# Nanobody substitutions against a bacterial glyoxalase-family protein

The surface this nanobody covers is mostly loop: an exposed, largely polar stretch, a second loop carrying an arginine, and neighbouring strands that offer hydrophobic side chains and a glutamate. It belongs to a bacterial protein of the glyoxalase/bleomycin resistance/extradiol dioxygenase family, and the sequence may represent a single domain. Every structure here is a prediction, and every statement about binding is inferred from those predictions, with nothing measured.

Target sequence: MKPQSILETVLYANSIDEAVWFYHEVLGLDMPAGQSNLMTLFRIDANQVLLIFDPKISDQPGRGVPSHGARGPGHIGLGIQLSDYQAWLDRLSEHGIAIEKEIEWERSYLAKSIYFRDPSGNSVELITTDIWK

Starting nanobody: QVQLQESGGGLVQAGGSLRLSCAASGTTSGIDTTGWYRQAPGKERELVAGIYSNGYTSYADSVKGRFTISRDNAKNTVYLQMNSLKPEDTAVYYCAVSRDLLLFYRGYIDYWGQGTQVTVSS

The predicted pose of the binder on its target:
């Protein structure tokens, strides 16, 4: 037997408020139902969530679950449609987000990535959804 | 340890208003999230409104625009102002606190109040 899927992905942030702005306003994820100084949650789809934690709080003892709090930049890849690629570049530019790198992957079909940073320095990648086929 | 005391329930005509209070006592420094839940006869307990440590609030779709959650930190009290009440709002209302928003999202509640009955007659 094996785990069936990834249900939760975690990134760490210096500021929960800045993360909510970035992932909601810039990336278009639905506004979280709630947020606290500890964390917030974004739904990616029906069964997958992105959790954003302040590691200065999440790594403290006394939580109802085991603590955690990595330091340094994390990474996440978020799937996009190839037909929206230019619209994503335009949206990032409109919000003043610097593009760190664009990559066209060597595949028998067109597959591309856009790399940039969130407000906490995490590496965010928008990648065309068929890359892992 | 946290003790929660609800008050403000009662019988009210449709279209009326009530304000529920949830006063917390004991070691309240660990509270991250406070929610109001309700349970009608034969129904599952449901989240109605939440207020979080950063001041953000949330509401069930069925009560948006009619209910308002608020907090008085000096009194360690959370309020639920319920306006434009309908017969379907009839339920026992529970105050609930969690020390951790992740636990709250997963439906784990550290402390529950005893509940207060709200009855809305037509």
């Amino acid at each position: 037997m094996k785990p069936q899927s990834i249900l939760e992905t975690v990134l760490y942030a210096n500021s929960i408020d800045e993360a909510v702005w970035f992932y909601h306003e810039v990336l278009g994820l639905d506004m979280p139902a709630g947020q606290s100084n500890l964390m917030t949650l974004f739904r990616i789809d029906a069964n997958q969530v992105l959790l954003i934690f302040d590691p200065k709080i999440s790594d403290q003892p006394g939580r109802g679950v085991p603590s955690h709090g990595a330091r340094g930049p994390g990474h996440i890849g978020l799937g996009i449609q190839l037909s929206d690629y230019q619209a994503w570049l335009d949206r990032l530019s409109e919000h003043g987000i610097a593009i760190e790198k664009e990559i066209e992957w060597e595949r028998s079909y067109l597959a591309k990535s856009i790399y940039f940073r969130d407000p906490s320095g995490n590496s965010v990648e928008l990648i065309t959804t068929d890359i892992w086929k | 340890q946290v003790q929660l005391q609800e008050s403000g329930g009662g019988l009210v005509q449709a279209g009326g208003s009530l304000r529920l209070s949830c006063a917390a006592s004991g070691t309240t420094s660990g509270i991250d999230t406070t929610g109001w839940y309700r349970q009608a006869p034969g129904k599952e307990r449901e989240l109605v409104a939440g207020i979080y440590s950063n001041g953000y609030t949330s509401y069930a779709d069925s009560v948006k625009g009619r209910f308002t959650i608020s907090r008085d930190n000096a009194k360690n009290t959370v309020y639920l102002q319920m306006n434009s009440l309908k017969p379907e709002d009839t339920a026992v209302y529970y105050c609930a606190v969690s020390r951790d928003l992740l636990l709250f999202y997963r439906g784990y509640i550290d402390y529950w109040g005893q509940g207060t009955q709200v009855t809305v007659s037509s």

Residues are numbered sequentially along each chain, not by an antibody scheme. At the start, the binder's CDR1 and CDR2 lie along the target loop from P32 to N37. CDR3 touches the same loop and target M39, L41 and G64, and forms salt bridges from binder D100 to target R63 and from binder R106 to target E8. Each round applies substitutions to the incumbent, the best design so far, and is compared with it. All substitutions are in the binder.

## Round 1: S53->D + L102->Y + Y105->V

S53->D + L102->Y + Y105->V is expected to enhance affinity, and this design becomes the incumbent. In CDR3, binder L102 rests only against target M39, whereas tyrosine also reaches L51, F53, V65 and E8, and hydrogen bonds to E8. A ring tipped with a hydroxyl suits a hydrophobic patch bordered by a carboxylate.

In CDR2, binder D53 keeps the serine's hydrogen bond to the target N37 backbone and adds packing on that residue. Binder V105 gives up the tyrosine's contacts with target G34, M39 and L41 and sits against A33, whose backbone gains a hydrogen bond from binder Y52. The broader contact at 102 is a plausible source of the gain, but the substitutions are not separated here.

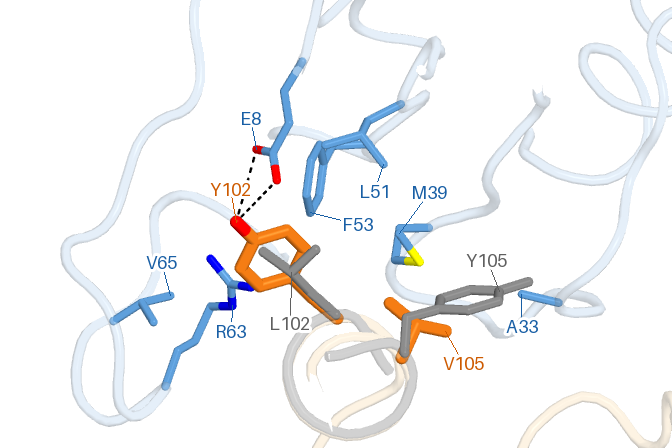
L102->Y and Y105->V near target E8, A33, M39, L51, F53 and V65, with old side chains gray, new ones orange and target residues blue. Here and below, any dashes link polar atoms that lie close in one sampled model; the text follows the consensus of the predictions, so the two can differ.

## Round 2: R99->D

R99->D leaves predicted affinity essentially unchanged, so the incumbent stays. Binder R99, in CDR3, only grazes target G62, R63 and G64, and aspartate makes no lasting contact. Binder D100 also loses its packing on target L38. Reversing the charge so close to target R63 achieves little, probably because this side chain is peripheral in either form.

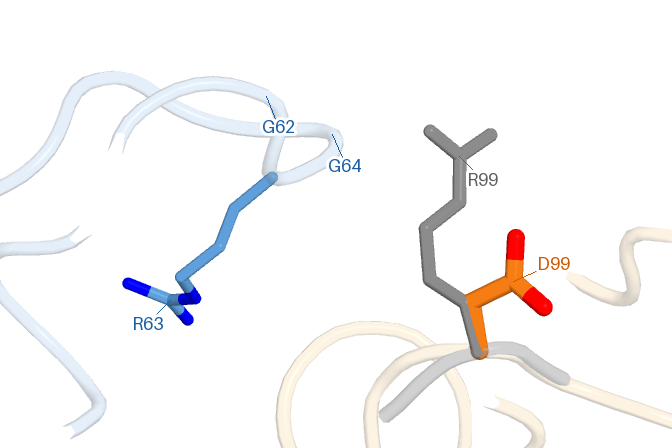
R99->D beside target G62, R63 and G64.

## Round 3: D32->L + D100->E + L101->F

For D32->L + D100->E + L101->F, the predicted effect is strongly negative. The variant cannot be placed reliably on the target, so only the old contacts can be read. Leucine cannot make the hydrogen bond from binder D32, in CDR1, to target S36. Glutamate keeps the charge of binder D100 but lengthens its reach toward target R63, and phenylalanine adds bulk where binder L101 fits against target Q35, S36 and M39. Any of these could contribute.

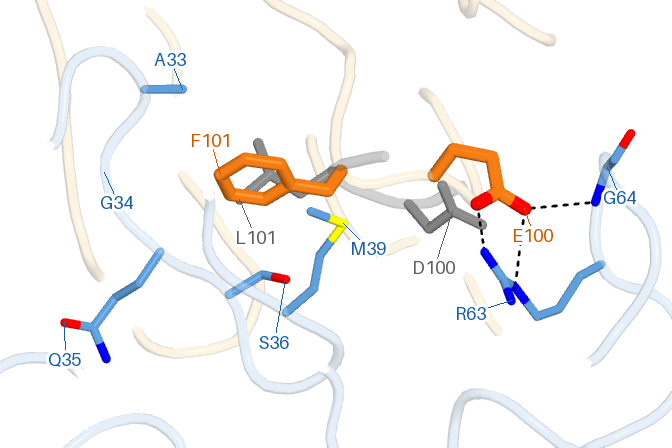
L101->F and D100->E with target Q35, S36, M39 and R63.

## Round 4: D100->W

D100->W is expected to reduce affinity sharply, and no dependable binding arrangement emerges. In the incumbent, binder D100 pairs with target R63 and lies against L38. Tryptophan removes the charge and puts a large ring system in place of a short side chain, so both a lost salt bridge and crowding are likely.

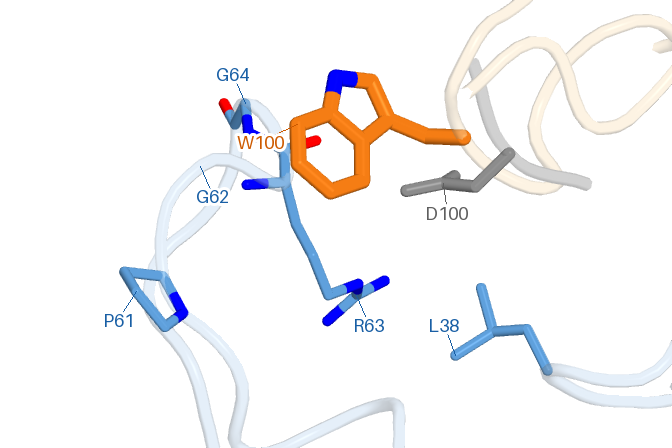
D100->W laid onto the earlier design's pose, near target L38, G62, R63 and G64.

## Round 5: S58->T + Y102->L + G107->E

The predicted effect of S58->T + Y102->L + G107->E is also strongly negative, with the binder's position left uncertain. Binder S58 scarcely reaches target A33 and binder G107 has no stable contact, while Y102 covers the hydrophobic patch and bonds to target E8. Losing that ring is an obvious suspect. However, the starting design binds in the model with leucine there, and replacing a glycine may distort CDR3, so the cause is unresolved.

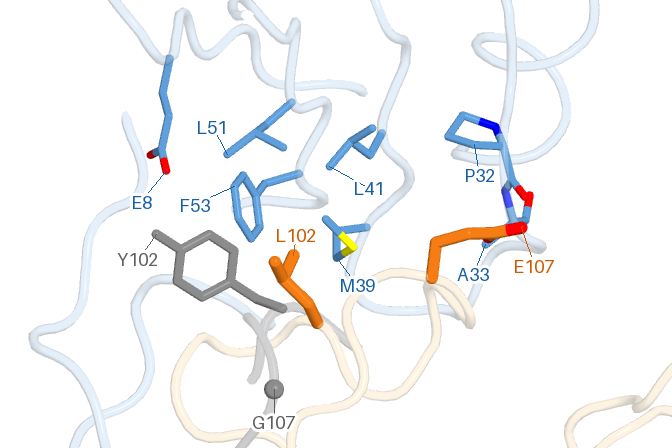
Y102->L and G107->E with target E8, M39, L41, L51 and F53.

## Round 6: N54->D + L101->F + L103->F

N54->D + L101->F + L103->F is expected to reduce affinity substantially. Both phenylalanines add contact: binder F101 extends the leucine's footprint to target A33 and G34, and F103 settles on target G64 and V65, which L103 only brushes. Binder Y56 also picks up target S36.

Polar interactions suffer, though. Binder N54 hydrogen bonds to target Q35 and lies against Q35 and S36, whereas D54 retains just a glancing contact with N37. Binder Y52 loses its bond to the target A33 backbone and its packing on Q35, and binder Y102 loses its bond to target E8. The extra hydrophobic contact apparently cannot offset these losses, which cannot be assigned to one substitution.

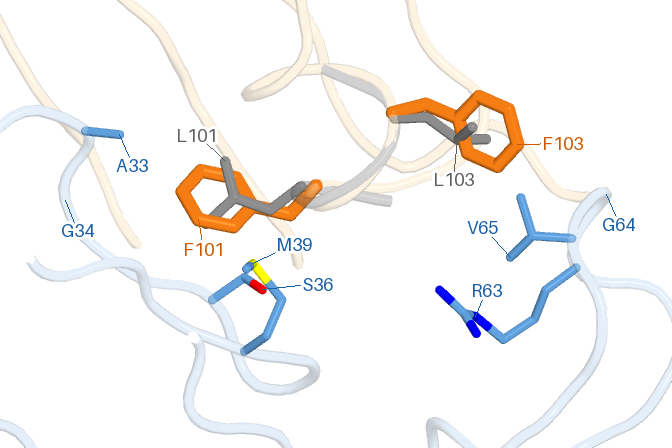
L101->F and L103->F with target A33, G34, S36, M39, G64 and V65.

## Round 7: Y102->R

Y102->R has a large negative predicted effect and yields no trustworthy complex. Arginine could in principle pair with target E8, the hydrogen-bond partner of binder Y102. Most of the tyrosine's surroundings, however, are the nonpolar target M39, L51, F53 and V65. A flexible, charged side chain is probably costly to bury there, and target R63 nearby carries the same charge.

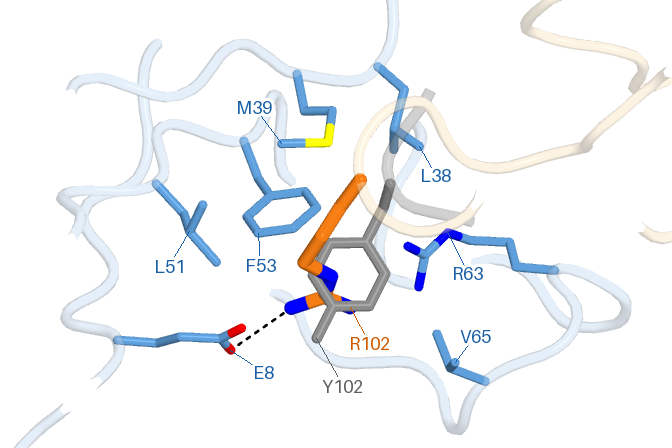
Y102->R among target E8, M39, L51, F53, R63 and V65.

## Round 8: D32->Y

D32->Y is expected to reduce affinity. The hydrogen bond from binder D32 to target S36 disappears, and tyrosine finds no steady contact to replace it. Binder Y52 gains packing on target A33, but binder N54 loses its bond to target Q35 and binder Y102 no longer packs against target E8. The short carboxylate seems to help hold the binder in register with the loop.

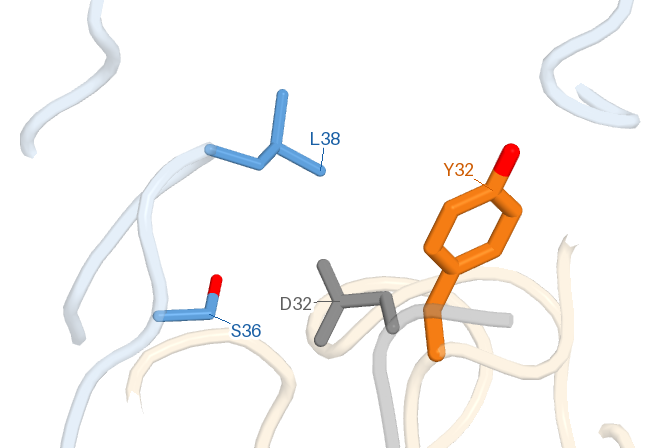
D32->Y near target S36 and L38.

## Round 9: Y56->H

The predicted effect of Y56->H is positive, and the variant takes over as incumbent. Binder Y56, in CDR2, lies against target Q35. Histidine keeps that contact and adds a hydrogen bond to target D17, on a helix, with a ring nitrogen well suited to donating to a carboxylate. This new anchor appears to outweigh the loss of binder Y52's bond to the target A33 backbone and of binder N54's bond and packing with target Q35.

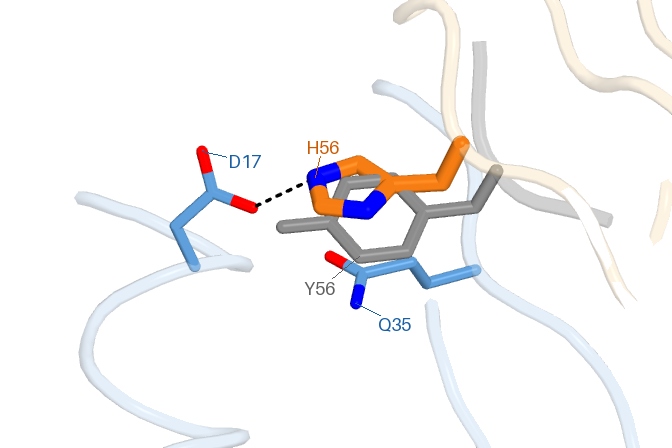
Y56->H with target D17 and Q35.

## Round 10: I109->V

I109->V is expected to enhance affinity and is carried forward in the new incumbent. Neither side chain at this CDR3 position contacts the target in any sustained way. The only interface gain is that binder L103 now packs against target G64. A smaller side chain may let CDR3 settle differently, but the contacts do not really explain the result.

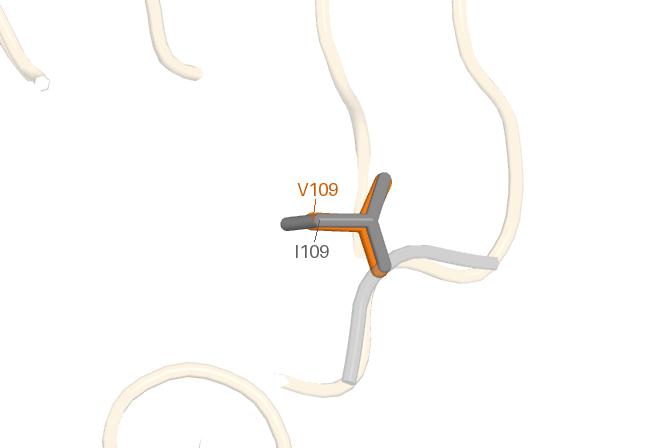
I109->V, with no target residue close enough to be drawn.

## Round 11: H56->Y + L101->G + V105->Y

H56->Y + L101->G + V105->Y is expected to reduce affinity greatly. Both tyrosines restore starting residues and make contacts. Binder Y56 lies against target M31, P32, G34 and Q35 and bonds to the P32 backbone, but the histidine's bond to target D17 is gone. Binder Y105 packs against target A33 and L41, which valine only skims, and bonds to target R43.

Glycine at 101 meanwhile trades the leucine's fit against target Q35, S36 and M39 for faint contact with L38 and M39. The resulting gap and a looser CDR3 may add to the cost of losing D17, though their shares are unknown.

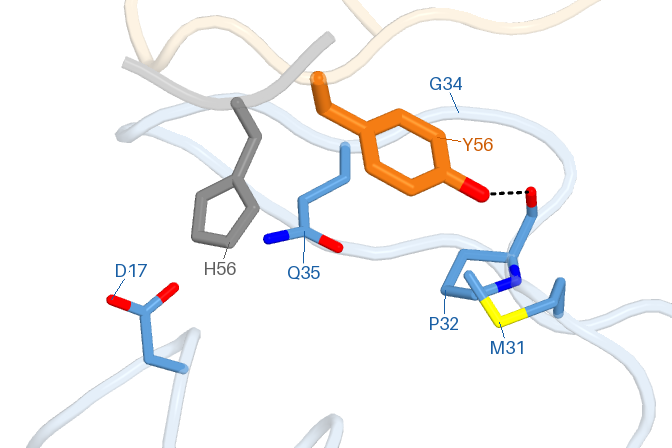
H56->Y with target D17, M31, P32, G34 and Q35.

## Round 12: Y52->S

With Y52->S, the predicted effect is strongly negative. Binder Y52, in CDR2, lies across target G34, Q35 and S36. Serine still touches S36 and makes a hydrogen bond to the Q35 backbone, and binder V105 gains packing on target A33. These seem a poor exchange for a flat ring covering the loop, whose glycine leaves backbone open to close approach.

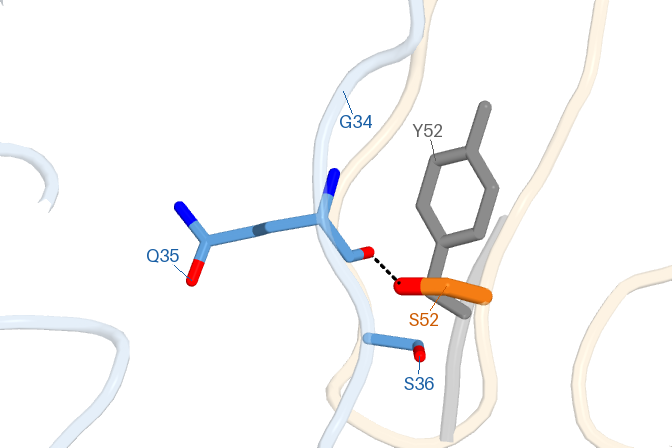
Y52->S against target G34, Q35 and S36.

## Round 13: N54->H

N54->H is expected to reduce affinity. In the incumbent's model, binder N54 again bonds to target Q35 and rests against Q35 and S36. Histidine gives these up for a hydrogen bond to target N37. Binder D53 gains contact with target S36 and binder S58 with target A33, while binder Y52 loses S36. As with aspartate in round 6, the replacement leaves Q35, which suggests that the small neutral amide fits this spot best.

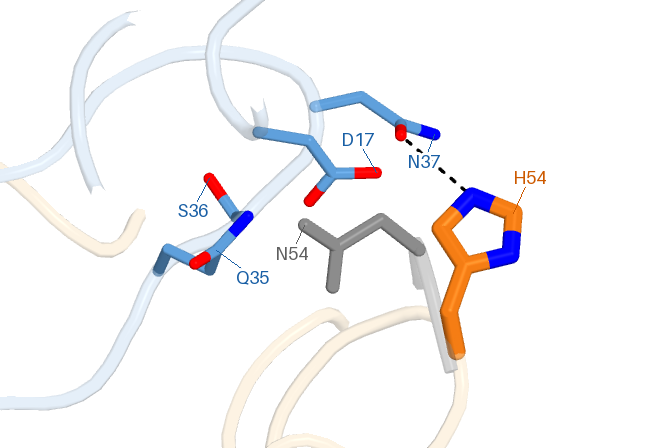
N54->H near target Q35, S36 and N37.

## Round 14: D100->N

The predicted effect of D100->N is negative. Asparagine preserves the size of binder D100 and stays against target R63, but bonds to its backbone in place of the salt bridge. New hydrogen bonds run from binder S58 to the target A33 backbone and from the binder R99 backbone to target R63, and binder L101 reaches target G34. Binder D53 loses a bond to target N37. With shape nearly constant, the result points to the charge itself, and the larger drop with tryptophan suggests that size matters too.

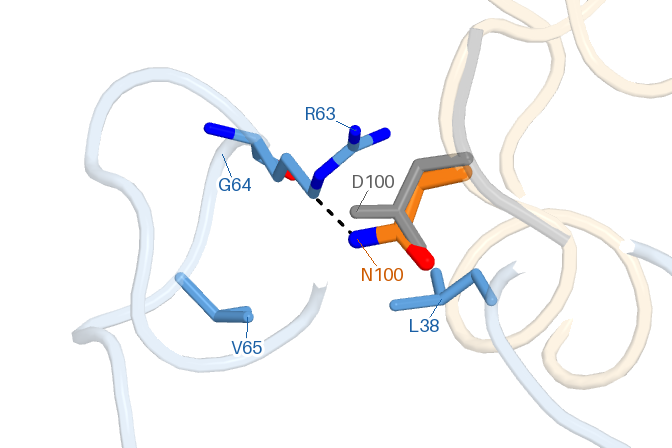
D100->N with target L38, R63, G64 and V65.

## Round 15: Y52->N + L101->T + R106->I

Y52->N + L101->T + R106->I is expected to reduce affinity severely, and the model finds no convincing placement. The substitutions remove binder Y52's ring from the target loop, shorten binder L101 where it meets target Q35, S36 and M39, and abolish the salt bridge from binder R106 to target E8. Since a change at 52 alone can be very costly, this round says little about the other positions.

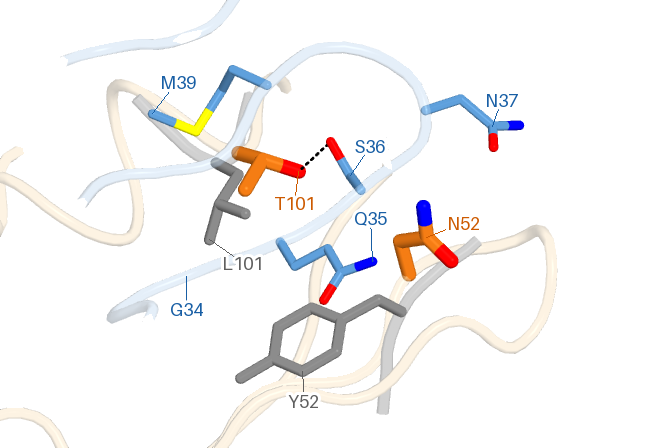
L101->T and Y52->N with target G34, Q35, S36, N37 and M39.

## Round 16: Y52->R

Y52->R has a strongly negative predicted effect, again without a reliable bound structure. Arginine is large, but the target G34, Q35 and S36 surface under binder Y52 offers it no countercharge. Bulk alone is apparently no substitute for a rigid aromatic face.

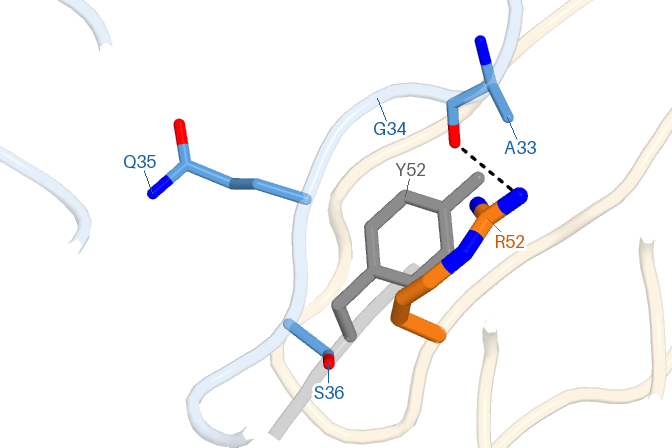
Y52->R beside target A33, G34, Q35 and S36.

## Round 17: Y52->I

Y52->I is expected to reduce affinity by a wide margin. Isoleucine keeps contact with target G34 and Q35 but not S36, and the neighbouring binder D53 loses its hydrogen bonds and packing with target N37. Hydrophobicity is therefore unlikely to be enough: the tyrosine's shape seems both to cover the loop and to position the adjacent part of CDR2.

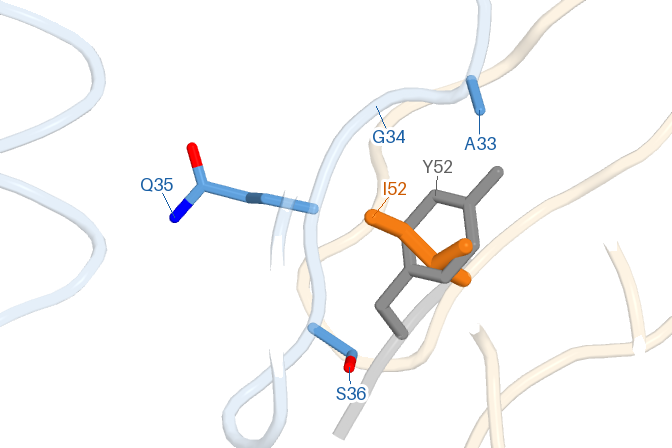
Y52->I against target A33, G34, Q35 and S36.

## The best design and what the target wants

The best design is the incumbent from round 10, carrying S53->D + Y56->H + L102->Y + Y105->V + I109->V. Its interface is confidently modelled, and it is expected to bind much more strongly than the starting nanobody.

Final nanobody: QVQLQESGGGLVQAGGSLRLSCAASGTTSGIDTTGWYRQAPGKERELVAGIYDNGHTSYADSVKGRFTISRDNAKNTVYLQMNSLKPEDTAVYYCAVSRDLYLFVRGYVDYWGQGTQVTVSS

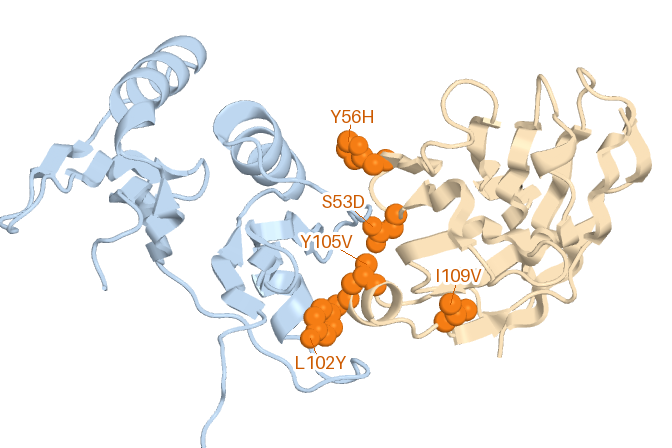
The whole final complex, with the target pale blue, the binder pale orange and side chains that differ from the start shown as orange spheres.

The predictions favor close coverage of the target loop from G34 to N37. Binder Y52 supplies a flat ring, with short polar side chains around it: D32 for target S36, N54 for target Q35 and D53 for target N37. Histidine at binder 56 extends the interface to target D17.

In CDR3, they favor a short acid at 100 facing target R63, and tyrosine at 102, where the ring covers target M39, L51, F53 and V65 and the hydroxyl meets E8. Binder L101, L103 and R106 complete the interface, and valine is retained at 105, although none of these is tested alone, nor is D53. Valine at 109 is favored without direct contact, and position 99 tolerates a charge reversal.

The predictions argue against non-aromatic replacements at binder 52, loss of charge or added bulk at 100, arginine at 102, and larger rings at 32 or 54. Extra contacts elsewhere generally fail to compensate when these positions are disturbed.